Side-chain replacements in a minibinder against dephospho-CoA kinase

Target, dephospho-CoA kinase: MIIGLTGGIGSGKTTVAKLFEKFDKVAVYVADVEAKRIMNSCKIVQKKLIEAFGPETFLQNEINKEYLGSIVFNNRKKLDLLNRIVHPAVHKDFEGYVFKNKDKMYIVYESAILFESRKTKKFDFLISVFVAVEERIKRVVERDKTSKKAVLARVNSQWREDKKILLSNYVIYNTTLKSTEDQVQYIHNILTKKQA

Starting binder: MSIEATKELYERMKDFEGEEFNEEKFARAHAAIAQAESSLPDDPSEEELEEYKEKMREYLRNKAGVDEKTIDFMLKIFDELWERGL

Predicted starting complex, target first:
């Protein structure tokens, strides 16, 4: 059983993913983390990235996030090119992860762009983490020490939250850690029944 | 909930509340329904269904902050969806 987990920037989706990972026989795949690992280790992906964005894409054998971020942040075509290189590699890596974890009760695939990638038919259930837009902005400004304008640009580049809610089986309404933990437990109880 | 049930509940609640409808309130309501669902057995008896609906009313009121008129409407939608197998 494969669970899609998403939420907008600052929603707390990564915290939710960590809470699911605490359950016995549950595995979690965090797409952004694994994408970075792939870009730093997969020679085929590295070659394609250098061909697309130049040798400056890597600094001392590691992905140059600052350089790459500056290129794609201001250019939709460059962002699409980056995603066309990275997303297939992440998809293939996730298939291997599912095989390695076939003994798990369920596997959570966490991604900020789950619906935006339009590859949702492989998921048995979909979960969205929701938080009010003003709270999302506040959390990201404080966490990343960046401007409100920069955060709004990221928010506006993603699907609206109401679209995500309408396409999800379950919603986690993130306010406090305790409330979020309780909601994760309720969903885990439901998912356990669907396996029995 | 199924995605089909979610879409119907969303659309009908939006129409019912009009300008008072709020996506954040709907998100809280959706989460509250999952809390009630977490204790619902497979193939429930009529008594188990009534317990589920009582929990749903409690959680919609206390966790989601939904007013009683809207809760009554949502439970009516639930009965209709249940009869239709949704």
């Amino acid at each position: 059983m494969i669970i899609g987990l998403t939420g907008g920037i600052g929603s707390g989706k990564t915290t939710v993913a960590k809470l699911f990972e605490k359950f016995d026989k549950v595995a979690v795949y965090v797409a952004d983390v694994e994408a970075k690992r792939i870009m730093n280790s997969c020679k085929i992906v590295q070659k394609k990235l250098i061909e697309a964005f130049g040798p400056e894409t890597f600094l001392q054998n590691e992905i140059n996030k600052e350089y790459l971020g500056s290129i794609v942040f201001n250019n939709r075509k460059k962002l699409d090119l980056l995603n066309r290189i990275v997303h297939p590699a992440v998809h293939k890596d996730f298939e291997g992860y599912v095989f390695k974890n076939k003994d798990k009760m369920y596997i959570v695939y966490e991604s900020a762009i789950l619906f935006e990638s339009r590859k949702t038919k492989k998921f048995d259930f979909l979960i969205s983490v929701f938080v009010a837009v003003e709270e999302r902005i506040k959390r990201v400004v404080e966490r990343d020490k960046t401007s409100k304008k920069a955060v709004l640009a990221r928010v506006n580049s993603q699907w609206r939250e109401d679209k995500k809610i309408l396409l999800s089986n379950y919603v986690i309404y993130n306010t406090t850690l305790k409330s979020t933990e309780d909601q994760v437990q309720y969903i885990h109880n439901i998912l356990t029944k669907k396996q029995a | 909930m199924s995605i089909e049930a979610t879409k119907e509940l969303y659309e009908r609640m939006k129409d019912f509340e009009g300008e008072e409808f709020n996506e954040e309130k709907f998100a809280r309501a959706h989460a509250a329904i999952a809390q009630a669902e977490s204790s619902l057995p497979d193939d429930p008896s009529e008594e188990e269904l009534e317990e589920y609906k009582e929990k749903m009313r409690e959680y919609l009121r206390n966790k989601a902050g939904v007013d009683e008129k809207t809760i009554d409407f949502m439970l009516k939608i639930f009965d209709e969806l249940w009869e239709r197998g949704l």

All structures and effects are computed rather than measured, with each effect drawn from a comparison of predicted interfaces.

(1) Relative to the starting binder, which is the first reference, M1F/A27N gives a large predicted loss. In the reference, the backbone of binder M1 hydrogen-bonds to target N169, and A27 in binder helix 2 rests against target F130. The variant cannot be placed reliably. A larger, polar asparagine may fit poorly against that aromatic ring, but its effect is not separated from that of M1F.

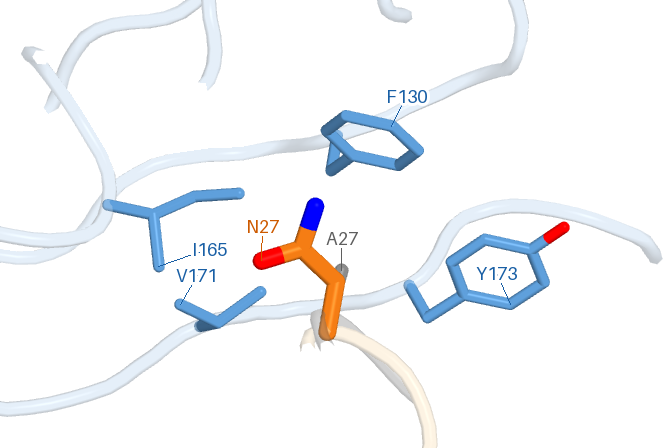
A27N overlaid on the reference pose, with the old side chain in gray, the new in orange, and target F130, I165, V171 and Y173 in blue. These views use one predicted model apiece and draw its polar contacts as dashes; the text goes by what most predictions agree on, which may be fewer bonds.

(2) Y10R/S38A is predicted to destabilize the complex strongly. Y10 in binder helix 1 originally lies against target L166, while S38 in helix 2 meets target Y186 and I190. No dependable binding mode emerges, and placing a charge beside the target leucine is one possible cause.

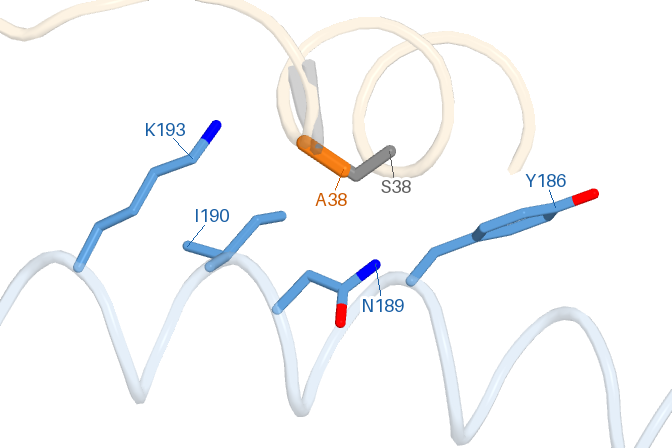
S38A overlaid on the reference pose, with target Y186, N189, I190 and K193.

(3) A large predicted loss follows R28Q/K69E. In the reference, R28 in binder helix 2 leans on target Y173, and K69 in helix 4 has no persistent partner. The variant's position is uncertain, so shortening the side chain at 28 and removing two positive charges both remain candidate explanations.

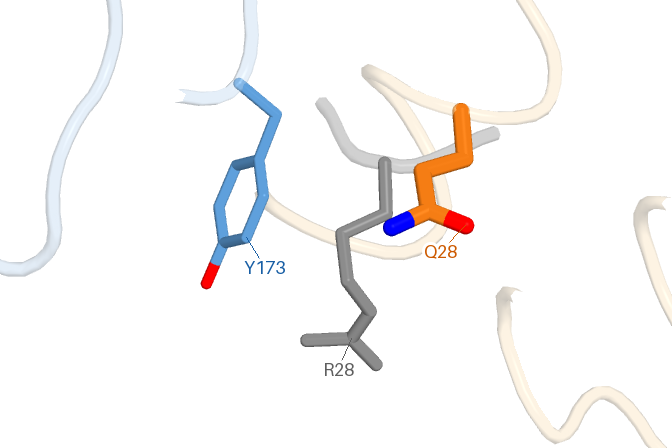
R28Q overlaid on the reference pose, beside target Y173.

(4) L40M/D42S produces a large predicted loss. Both positions lie in the binder loop after helix 2, where L40 makes a backbone hydrogen bond to target K193 and D42 only grazes that lysine. The variant has no reliable placement, which these sparse contacts do not explain.

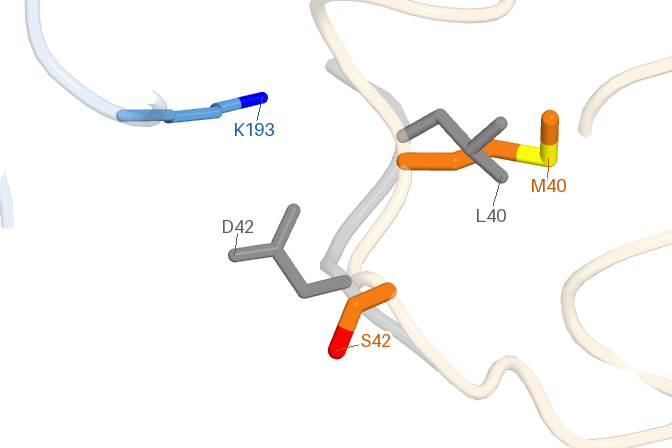
L40M/D42S overlaid on the reference pose, near target K193.

(5) T6N/E23R is predicted to stabilize the complex. In binder helix 1, N6 turns a marginal contact into hydrogen bonds with the backbone of target I165 and S168. In helix 2, E23 sits close to the like-charged target D162, whereas R23 forms salt bridges with target E161 and D162 and reaches F130, although target R160 is nearby. Binder Y10 also gains a hydrogen bond to target D162. Backbone anchoring and relief of acidic repulsion may both contribute. This design becomes the reference.

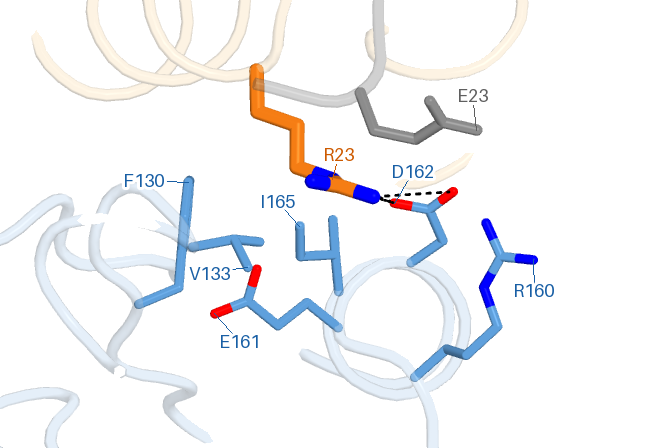
E23R among target F130, R160, E161, D162 and I165.

(6) For F26L/H30I, the predicted loss is large. In helix 2 of the reference, F26 contacts target I165 and V171, while H30 lies against target Y170 and V171 and hydrogen-bonds to the V171 backbone. The variant cannot be positioned with confidence, perhaps because branched aliphatic side chains supply neither the flat rings nor that bond.

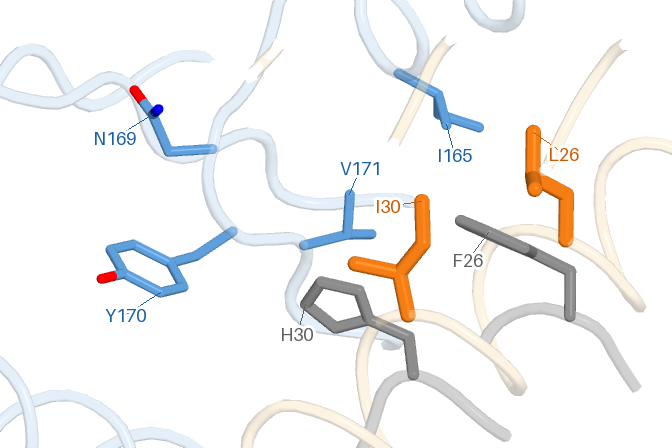
F26L/H30I with target I165, N169, Y170 and V171.

(7) R23L/A34M, both in binder helix 2, yields a predicted gain. A34 scarcely reaches the target, but M34 extends across target Y170, Q183, Y186 and I187. Binder L23 gives up the salt bridges and sits against target F130 and I165. Added nonpolar burial plausibly outweighs the lost charge pairs, though neither replacement is tested alone. Both are carried into the new reference.

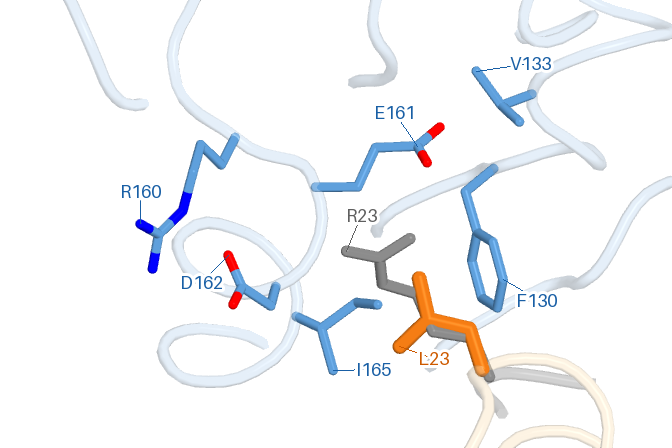
R23L among target F130, R160, E161, D162 and I165.

(8) L23D/L40Y is predicted to destabilize the complex substantially. Binder D23 still touches target F130 and I165, but brings a carboxylate to a nonpolar patch bordered by target E161 and D162, which is probably unfavorable. Binder Y40 keeps the backbone bond to target K193, while binder M1 and E37 lose their hydrogen bonds to target Y170.

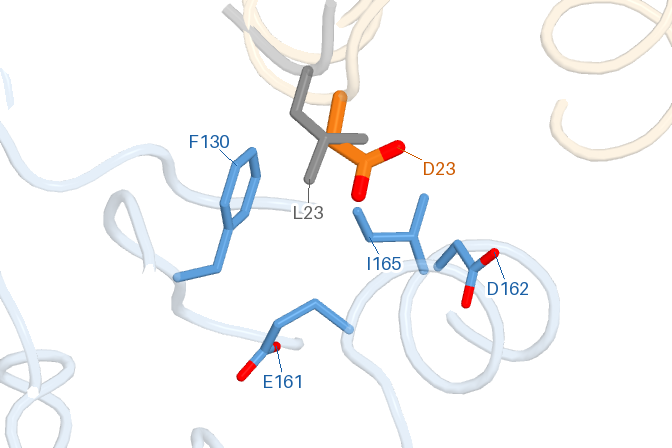
L23D with target F130, E161, D162 and I165.

(9) The result of M1A/Q35E is a predicted loss. At the binder's N-terminus, A1 retains the backbone bonds to target N169 and Y170 but lacks methionine's packing against Y170. In helix 2, E35 stays on target Y186 and adds a hydrogen bond to it. Elsewhere, binder E37 and S38 lose their bonds to target Y170 and N189, respectively, which may offset that addition.

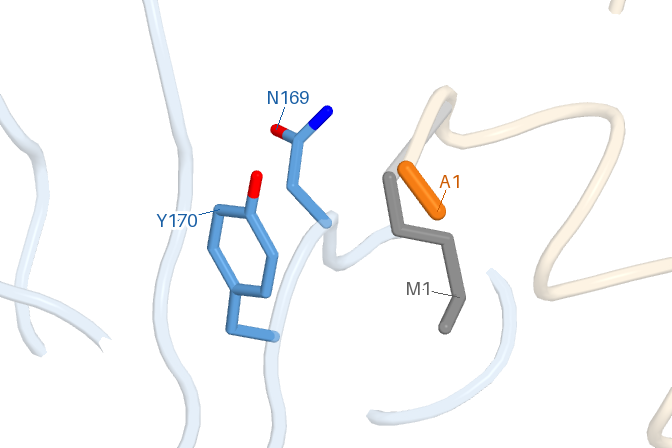
M1A beside target N169 and Y170.

(10) L23K/H30N leads to a large predicted loss. Binder K23 keeps target F130 but trades I165 for D162. Binder N30 preserves the hydrogen bond to the target V171 backbone, yet loses the ring's packing against Y170 and V171. This suggests that the bond alone is insufficient at position 30, although the lysine may share responsibility.

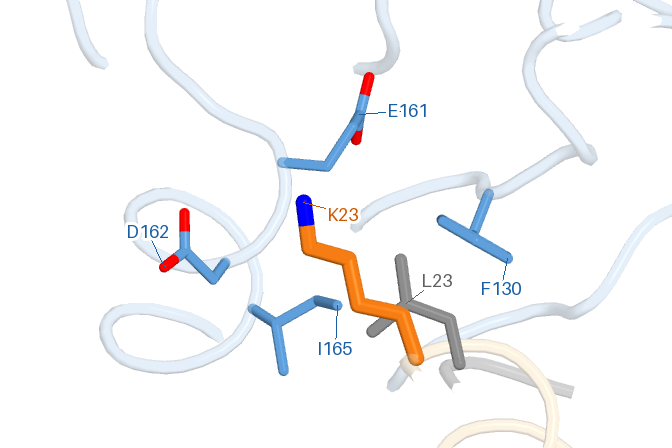
L23K with target F130, E161, D162 and I165.

(11) Q35Y/D42W is predicted to destabilize the complex. Binder Y35 contacts target Y186, as glutamine does, and W42 in the loop finds no lasting partner, so the added aromatic bulk appears to offer little. A salt bridge forms between binder K63 and target D182, while binder S38 loses its bond to target N189.

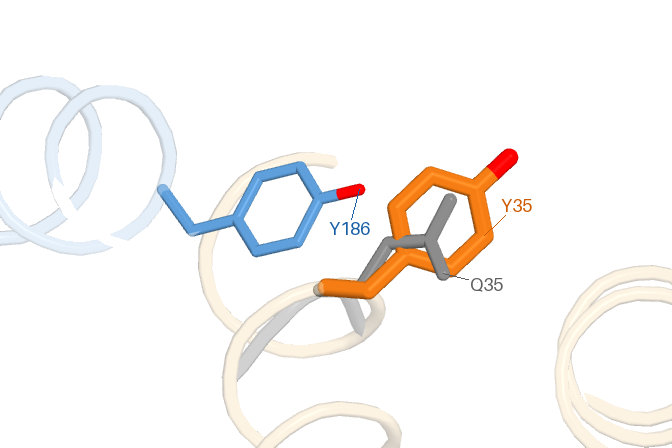
Q35Y beside target Y186.

(12) With I3L/K63E, there is a predicted loss. I3 in binder helix 1 spans target L167, S168 and N169, whereas L3 misses L167, the one nonpolar member of that group. Position 63 in helix 3 has no consistent contact with the target before or after. Isoleucine's branching may fit better, but an effect of the charge reversal is not excluded.

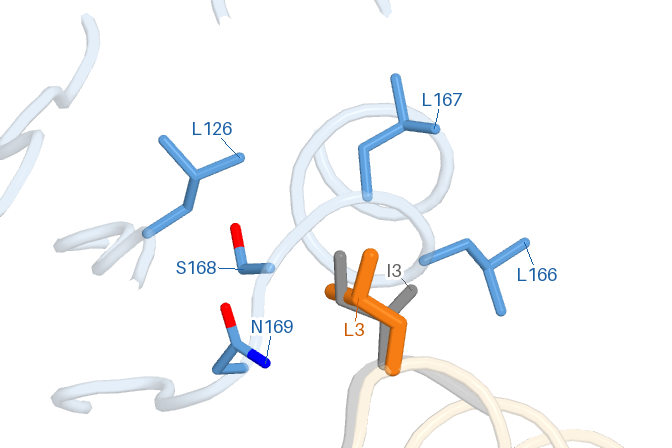
I3L with target L166, L167, S168 and N169.

(13) E24Q/F26L/Q35I/D42E gives a large predicted loss. Binder Q24 adds a hydrogen bond to target Y173, I35 remains on target Y186, and E42 has no regular partner. Binder L26 only brushes target I165, and binder I3 loses contact with target S168 and N169. Removing the phenylalanine ring is a plausible cause, consistent with design 6, but neither design isolates it.

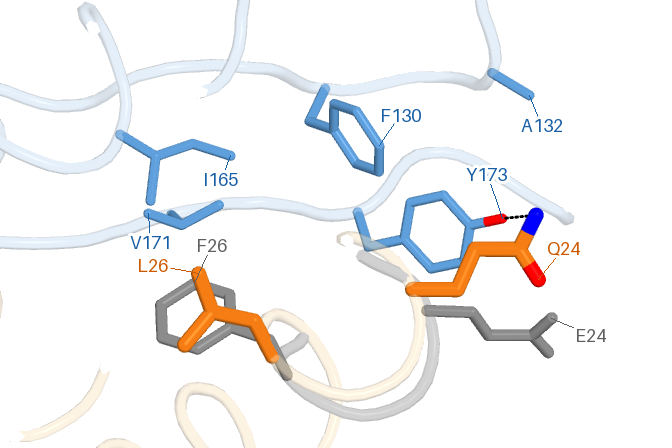
E24Q/F26L with target F130, I165, V171 and Y173.

(14) M1T/M34Y is predicted to destabilize the complex markedly. Binder Y34 keeps methionine's partners and adds hydrogen bonds to target Q183 and the V171 backbone. Binder T1, however, disengages from target N169 and Y170, and binder E37 and S38 lose their bonds to target Y170 and N189. The released terminus, or displacement by the bulky tyrosine, may cost more than the new bonds return.

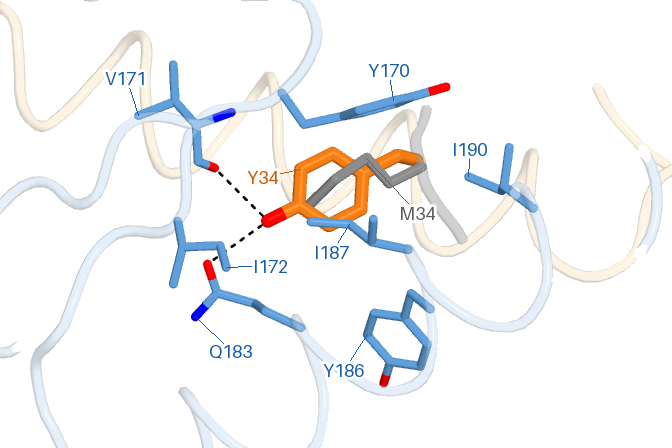
M34Y among target Y170, V171, Q183, Y186 and I187.

(15) A predicted gain accompanies E11R/S39N/Y52E/E83R, one replacement in each binder helix. Only N39 approaches the target, faintly touching K193. Elsewhere, binder L23, R28 and A31 gain contacts with target D162, Y173 and Q183, respectively, while binder M1 stops packing against target Y170. The replaced residues' own contacts do not explain the gain, which may be indirect. This design becomes the reference.

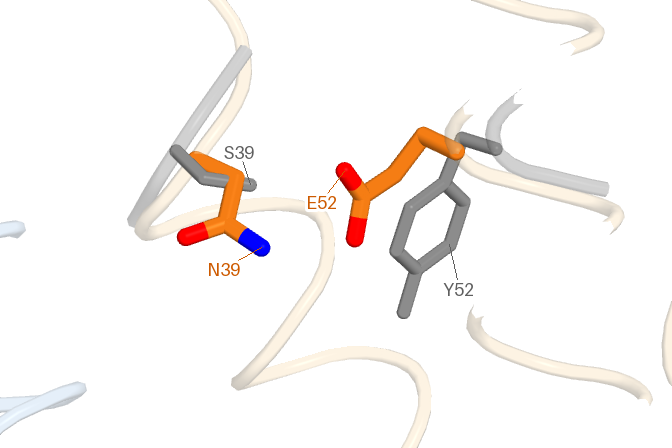
S39N/Y52E, with no target residue near enough to be drawn.

(16) H30I/S38F results in a large predicted loss. In the reference, binder H30 bonds to the target V171 backbone, and binder S38 lies against target Y186 while hydrogen-bonding to N189. Neither new side chain can form such bonds, and phenylalanine may crowd the target helix. The variant has no trustworthy placement in which to check this.

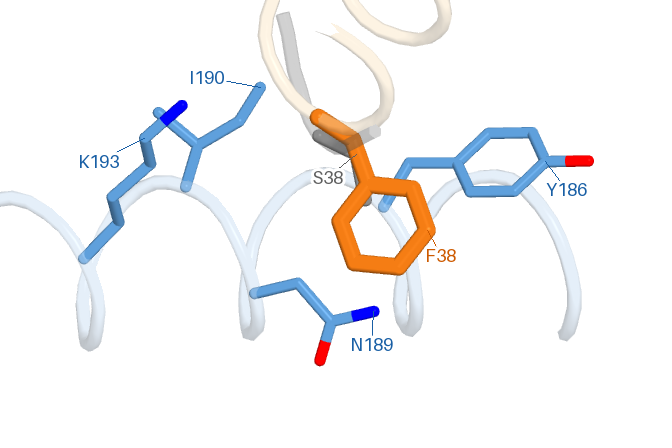
S38F with target Y186, N189, I190 and K193.

(17) E24G/H30W is predicted to destabilize the complex severely. Glycine removes the side chain with which binder E24 contacts and hydrogen-bonds to target Y173, and may loosen helix 2. Tryptophan may be too large for histidine's place against target Y170 and V171. The variant's binding mode is unresolved.

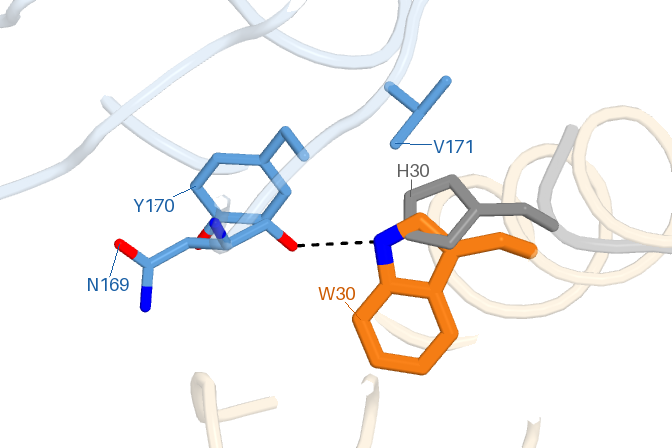
H30W with target N169, Y170 and V171.

Design 15 is the best overall, with a confidently modelled interface and a large predicted gain over the starting binder. It carries T6N/E11R/E23L/A34M/S39N/Y52E/E83R.

Final binder: MSIEANKELYRRMKDFEGEEFNLEKFARAHAAIMQAESNLPDDPSEEELEEEKEKMREYLRNKAGVDEKTIDFMLKIFDELWRRGL

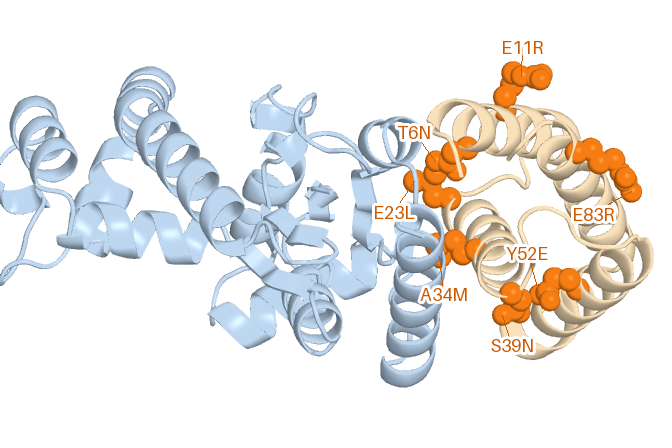
The final complex, with the target in pale blue, the binder in pale orange and side chains that differ from the start as orange spheres.

Because the replacements come in groups, preferences at single positions are inferences. At the binder's N-terminal end, the predictions favor M1 with its backbone bonded to target N169 and Y170, a β-branched I3 against target L167, and an amide at position 6 that bonds to the backbone of target I165 and S168. Binder K7 and Y10 cover target L166.

Binder helix 2 carries most of the interface. Here the predictions favor leucine at 23 and a small residue at 27 against target F130, an aromatic ring at 26 against target I165, and a flexible, nonpolar methionine at 34 among target Y170, Q183, Y186 and I187. Histidine at 30 combines ring packing with a bond to the target V171 backbone, and every design that replaces it shows a large predicted loss. Polar binder residues complete the site, with E24 and R28 at target Y173, Q35 at target Y186, E37 at target Y170 and a small S38 at target N189. The predictions disfavor an acid at 23, leucine at 26, extra bulk at 27, 30 or 38, and new hydrogen bonds gained at the expense of existing anchors.